# Nanobody variants against UPF0102 protein ABA06_03010

The target is UPF0102 protein ABA06_03010 from the Patescibacteria group.

Target sequence: MNLESFSTKDIGNLGEKVAADYLKKHGFRIIDRNVARKTGELDIIARKGDTLHFIEVKALKRREFPDLERTNDDYDPSDNLHPYKIQKVARTAEWYVAEKDWEGDWQVDGVLVWLRERDGMAKVTYLPQIV

Starting nanobody, numbered sequentially: EVQLVESGGGLVQPGRSLTLSCAASGFNFRSKAMGWYRQAPGKQRELVAAILLSLTTYIDSVRGRFTISRDNAKNSIYLQMNSLRPEDTALYYCARRPGFFSPSNDVDYWGQGTQVTVSS

Backbone model:
């Protein structure tokens, strides 16, 4: 499926779907999605074992997938996640944990969804513990 | 039972360094906000530094000189104090905070404190 005509919103929605599917395949159970609070928004909340994961999803439409096997110091995939946004996610996650009386471990992770424009192929980069 | 045990305090000369340690037990340490506080003679207890996961914050007077860190395998937080000044003299407390973003005066549990004295 060619993504050329997809809007920014369509790309975002596709990215979250891909992220949710990736998480399910990798042993996560989706608890909640798109939770909005005064402090910010939580894209995906998932559980794996006794750990609650707050997943920030970033969809990135590209002509080609990045070469993530390079060891070049100038390339860090986490640079696609703005620090201000990540702090808002951490604040909202703390509020969520308190609201639900969650006593176990929790962490904030990133999921980058790379979407190739010409065919709609997806590649996922999972970034654990971005805070 | 929550326990926070500080160590590493002492008497040092100005310009020297100390590392404070706090061993925590009785709760799920990894995902809790923690902090170092200090109380100088005649002053109120003040937050010095706080940590949650990899997020850190510092009061202005110690920024660039002090570093808070954590080791989840040892259930411990640390305060590396460099370039110590006489005004850093205080009783230093480890604390568990209700949250990283909570008001600085909100504390769930205090340690017993460890004395740091910076004097010639």

Every structure and binding effect described here is computed rather than measured.

## p.Ser54Asn

Replacing Ser54 in the binder's CDR2 with asparagine leaves computed binding about level with the starting design, which remains the reference. Ser54 hydrogen-bonds to the backbone of target Val131 through both its side chain and its main chain. Asparagine keeps the side-chain bond and trades the other for packing against Val131, apparently an even exchange.

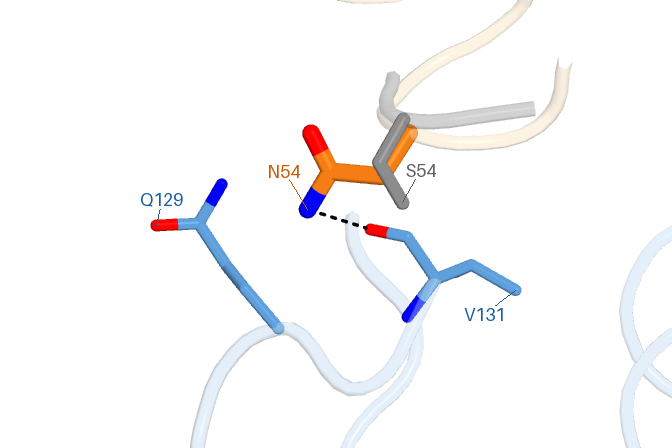
The p.Ser54Asn site, with the old side chain in gray, the new one in orange, and target Gln129 and Val131 in blue. Throughout, dashed lines are the polar contacts of just the one model drawn; only those that persist from model to model count as bonds in the text.

## p.Asn28Ser and p.Ser54Gly

Together, p.Asn28Ser and p.Ser54Gly are predicted to improve binding, and this mutant becomes the reference. In CDR1, Ser28 keeps the hydrogen bond to target Asp105 but gives up those to the backbone of Glu103 and Gly104. Gly54 loses the bonds to target Val131 and only grazes it. These losses do not explain the gain, but they suggest that those bonds are dispensable.

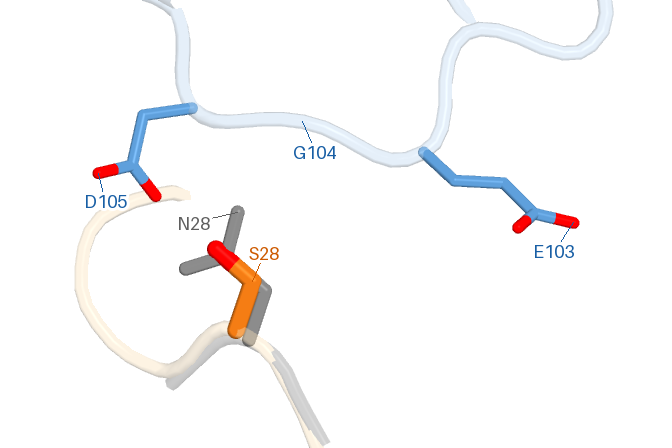
The p.Asn28Ser replacement beside target Glu103, Gly104 and Asp105.

## p.Gly99Ala and p.Phe101Tyr

Computed binding goes down sharply with p.Gly99Ala and p.Phe101Tyr in CDR3. In the reference, Gly99 brushes target Glu94, and Phe101 lies against the helical target residues Ala90 and Arg91. The mutant cannot be placed reliably. The added methyl or hydroxyl may fit poorly against the helix, but their effects cannot be separated.

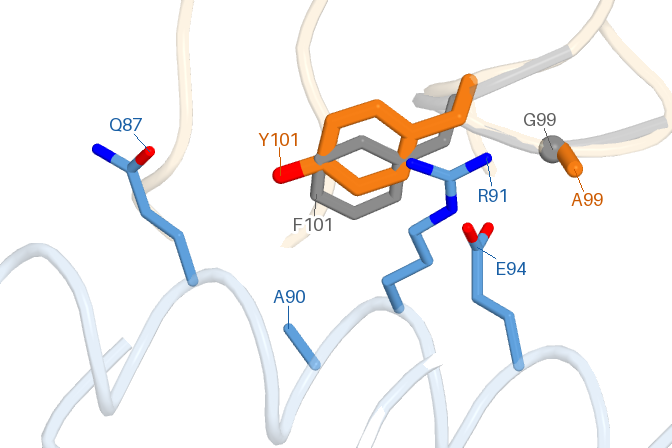
The p.Gly99Ala and p.Phe101Tyr replacements with target Gln87, Ala90, Arg91 and Glu94.

## p.Leu55Val

The p.Leu55Val mutant is far less likely to bind, by the model. Leu55 rests against target Val131, whereas the mutant yields no dependable complex. Valine is also hydrophobic, so its shorter reach or its branching next to the backbone may be responsible.

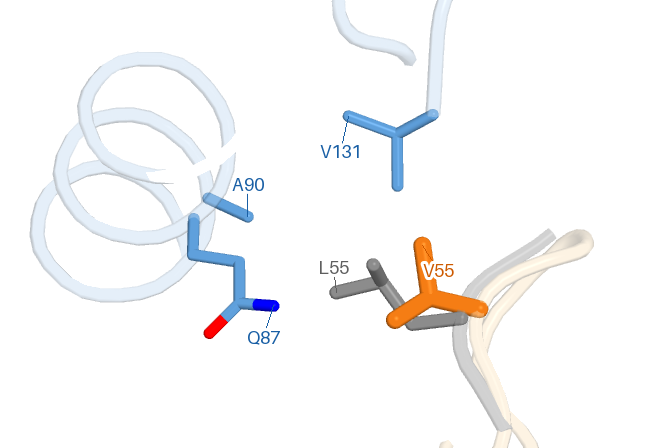
The p.Leu55Val mutant overlaid on the reference pose, near target Gln87, Ala90 and Val131.

## p.Leu52Asp and p.Phe100Met

Combining p.Leu52Asp with p.Phe100Met is predicted to weaken binding greatly. Leu52 packs against target Glu94 and Trp106, and the backbone of binder Phe100 hydrogen-bonds to that glutamate. The mutant's placement is uncertain. Aspartate plausibly suits neither an acidic nor an aromatic neighbor, although the methionine may also contribute.

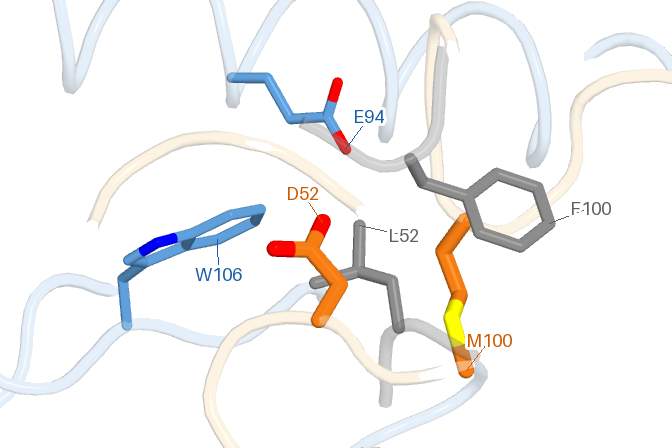
The p.Leu52Asp and p.Phe100Met replacements with target Glu94 and Trp106.

## p.Ser31Trp

With p.Ser31Trp, computed binding drops steeply. Ser31 sits against target Asp105 and Trp106, bonding to the tryptophan through its own backbone and to the tryptophan's backbone through its hydroxyl. No trustworthy pose emerges for the mutant, probably because a bulky indole cannot reproduce this close polar fit.

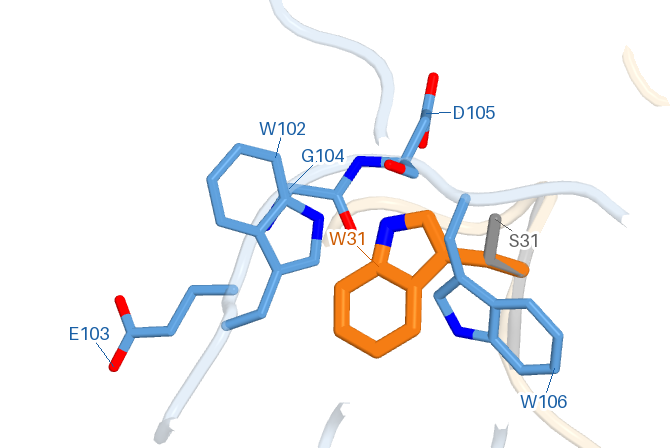
The p.Ser31Trp mutant superimposed on the reference pose, with target residues Trp102 through Trp106.

## p.Phe100Asn

The p.Phe100Asn replacement is predicted to impair binding severely, and the model settles on no clear pose. Phe100 contacts target Glu94 through its backbone, which asparagine could also supply, so that bond does not explain the loss. The ring may instead support the shape of CDR3.

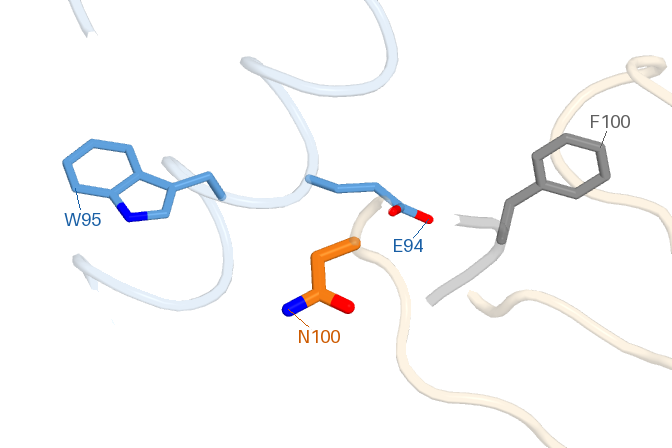
The p.Phe100Asn mutant laid over the reference pose, near target Glu94 and Trp95.

## p.Pro98Lys

Computed binding goes up with p.Pro98Lys, which is carried into the new reference. Neither proline nor lysine touches the target consistently, and binder Leu52 ceases to pack against target Glu94. The contacts leave the gain unexplained, though removing proline's backbone constraint could let CDR3 settle more favorably.

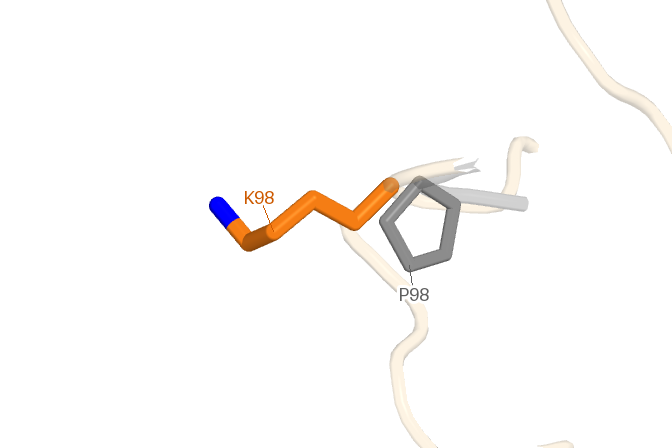
The p.Pro98Lys site, with no target residue near enough to draw.

## p.Ser28Ile and p.Leu52Phe

By the model, a mutant carrying p.Ser28Ile and p.Leu52Phe is much less likely to bind. Its position on the target is unresolved. Isoleucine cannot make serine's hydrogen bond to target Asp105, and phenylalanine may be too large where Leu52 meets target Trp106. Either replacement could account for the decline.

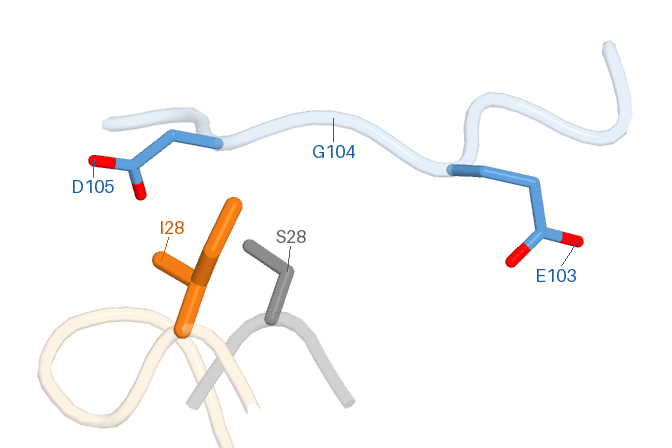
The p.Ser28Ile replacement near target Glu103, Gly104 and Asp105.

## p.Ser31Asn

On its own, p.Ser31Asn is predicted to weaken binding markedly. Asn31 still packs against target Asp105 and Trp106 and gains a hydrogen bond to Asp105, but serine's bonds to Trp106 disappear. Binder Arg30 also stops packing against that aspartate. Polarity alone thus seems insufficient here, and the short reach of the serine hydroxyl probably matters.

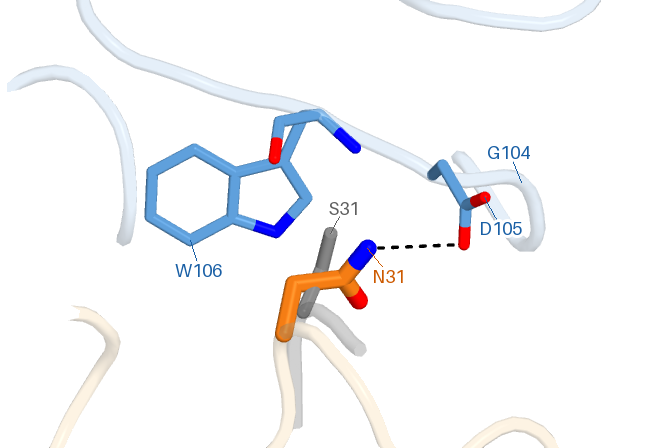
The p.Ser31Asn replacement with target Gly104, Asp105 and Trp106.

## p.Ser31Pro and p.Gly54Ile

Computed binding falls far below the reference with p.Ser31Pro and p.Gly54Ile, and no reliable complex is obtained. Proline lacks both a hydroxyl and a backbone amide hydrogen, so it is unlikely to preserve serine's bonding to target Trp106. Isoleucine also adds bulk where Gly54 skims target Val131, leaving the cause ambiguous.

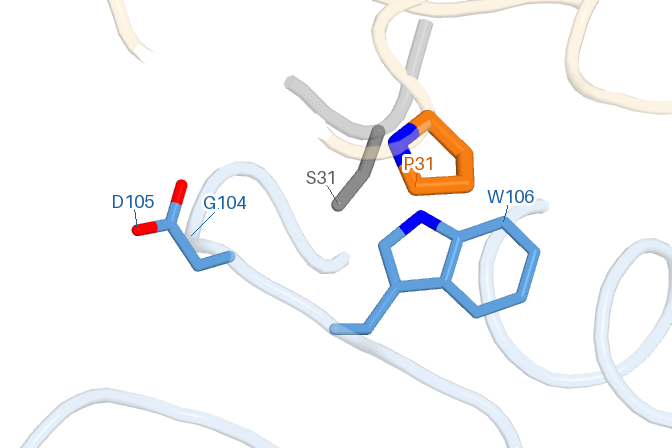
The p.Ser31Pro replacement beside target Gly104, Asp105 and Trp106.

## p.Ser28Asn and p.Ser31Gly

The pair p.Ser28Asn and p.Ser31Gly is predicted to impair binding. Asn28 keeps the bond to target Asp105 and regains one to the Glu103 backbone, while binder Lys32 forms a salt bridge with that glutamate. Gly31 retains the main-chain bond to target Trp106 but loses serine's packing and hydroxyl bond. The added contacts apparently fail to compensate, although neither replacement is tested alone.

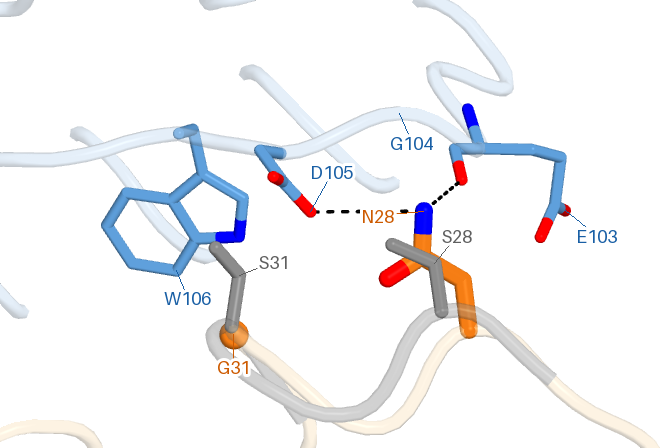
The p.Ser28Asn and p.Ser31Gly replacements along target Glu103, Gly104, Asp105 and Trp106.

## p.Phe29Ile and p.Gly99Ser

With p.Phe29Ile and p.Gly99Ser, the nanobody is more likely to bind, by the model, and both replacements enter the reference. Ser99 hydrogen-bonds to target Glu94, which glycine hardly reaches. A hydroxyl is a good partner for a carboxylate and may explain the gain. Binder residue 29 makes no persistent target contact in either form, but an indirect contribution remains possible.

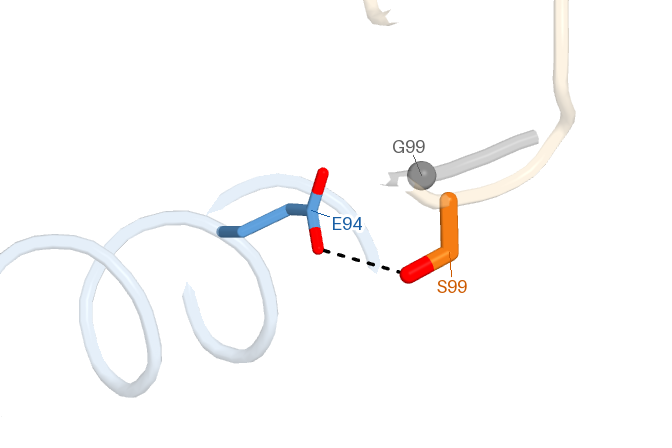
The p.Gly99Ser replacement next to target Glu94.

## p.Leu53Val and p.Leu55Ile

Computed binding goes down substantially with p.Leu53Val and p.Leu55Ile. Val53 still touches target Trp106 and Val131, but Ile55 packs against target Ala90 instead of Val131. Binder Ser31 also loses its main-chain bond to target Trp106. Branching near the backbone may shift CDR2 packing enough to disturb CDR1.

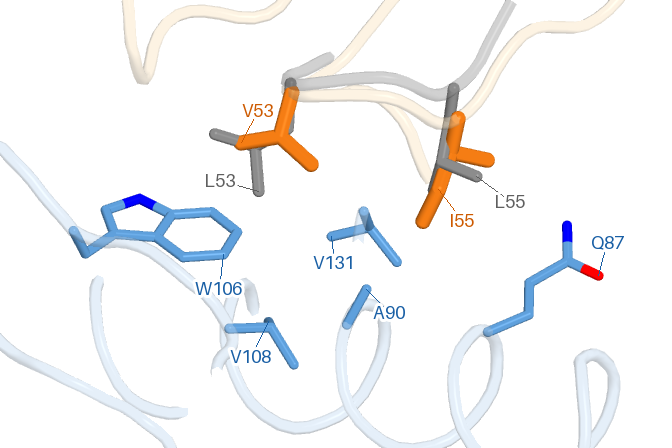
The p.Leu53Val and p.Leu55Ile replacements among target Gln87, Ala90, Trp106, Val108 and Val131.

## p.Arg30Tyr and p.Ser31Phe

Introducing p.Arg30Tyr and p.Ser31Phe is predicted to impair binding heavily. In the reference, Arg30 packs against target Asp105, forms a salt bridge with it and hydrogen-bonds to Gln107. The mutant has no well-defined pose. Losing the positive charge, exchanging the Ser31 hydroxyl for a ring, or both could be responsible.

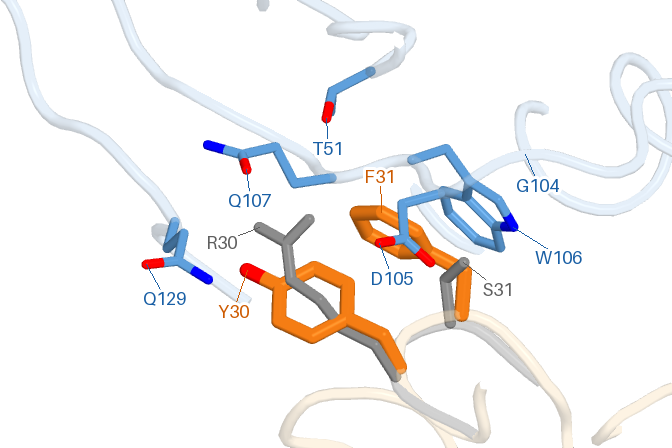
The p.Arg30Tyr and p.Ser31Phe mutant overlaid on the reference pose, with target residues including Asp105, Trp106 and Gln107.

## p.Arg30Asn and p.Leu53Tyr

The mutant with p.Arg30Asn and p.Leu53Tyr is far less likely to bind, by the model. Asn30 makes only glancing contact with target Asp105 and Trp106, losing arginine's salt bridge and its bond to Gln107. Tyr53 keeps leucine's packing partners, adds target Gln129 and bonds to the Trp106 backbone, while binder Ser31 loses its bonds to that tryptophan. Tyrosine may displace serine as a partner, though the missing arginine could matter as much.

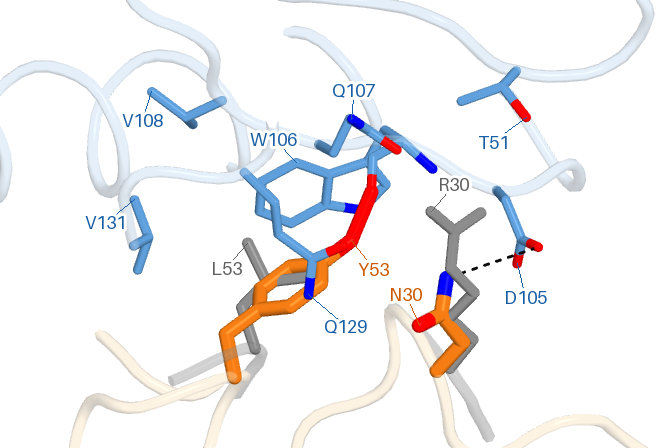
The p.Arg30Asn and p.Leu53Tyr replacements with target residues including Asp105, Trp106, Gln107, Gln129 and Val131.

## Final design and target preferences

The highest-ranked design carries p.Asn28Ser, p.Phe29Ile, p.Ser54Gly, p.Pro98Lys and p.Gly99Ser. It is predicted to bind far better than the starting nanobody, and its interface is modelled with confidence.

Final sequence: EVQLVESGGGLVQPGRSLTLSCAASGFSIRSKAMGWYRQAPGKQRELVAAILLGLTTYIDSVRGRFTISRDNAKNSIYLQMNSLRPEDTALYYCARRKSFFSPSNDVDYWGQGTQVTVSS

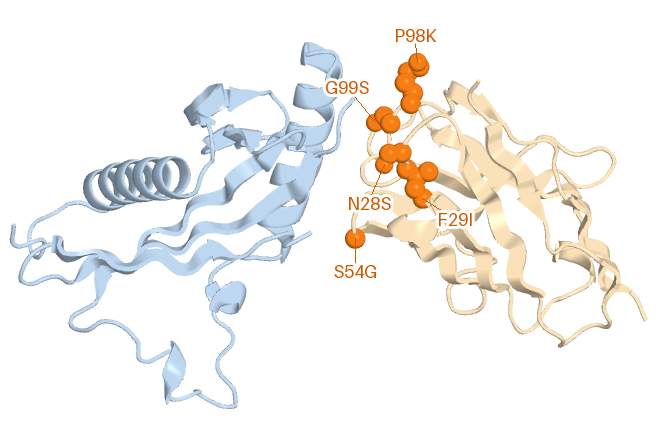
The final complex, with the target in pale blue, the binder in pale orange and side chains that differ from the start as orange spheres.

In CDR1, the predictions favor a long, positively charged arginine at position 30 facing target Asp105 and Gln107, and a small serine at 31 bonding to target Trp106. In CDR2, they favor leucines at 52, 53 and 55 over the hydrophobic surface of target Trp106 and Val131. In CDR3, they favor a hydroxyl at 99 for target Glu94 and phenylalanines at 100 and 101. Both phenylalanines bond to that glutamate through their backbones, and Phe101 also covers target Ala90 and Arg91. Lysine is preferred to proline at binder position 98 despite making no steady contact.

The predictions argue most directly against replacing binder Ser31, shortening Leu55 to valine or putting asparagine at 100. Evidence from paired replacements, which is less specific, also disfavors losing Arg30, an acidic or aromatic residue at 52, valine or tyrosine at 53, and tyrosine at 101. Extra hydrogen bonds from positions 28 and 54 appear unnecessary.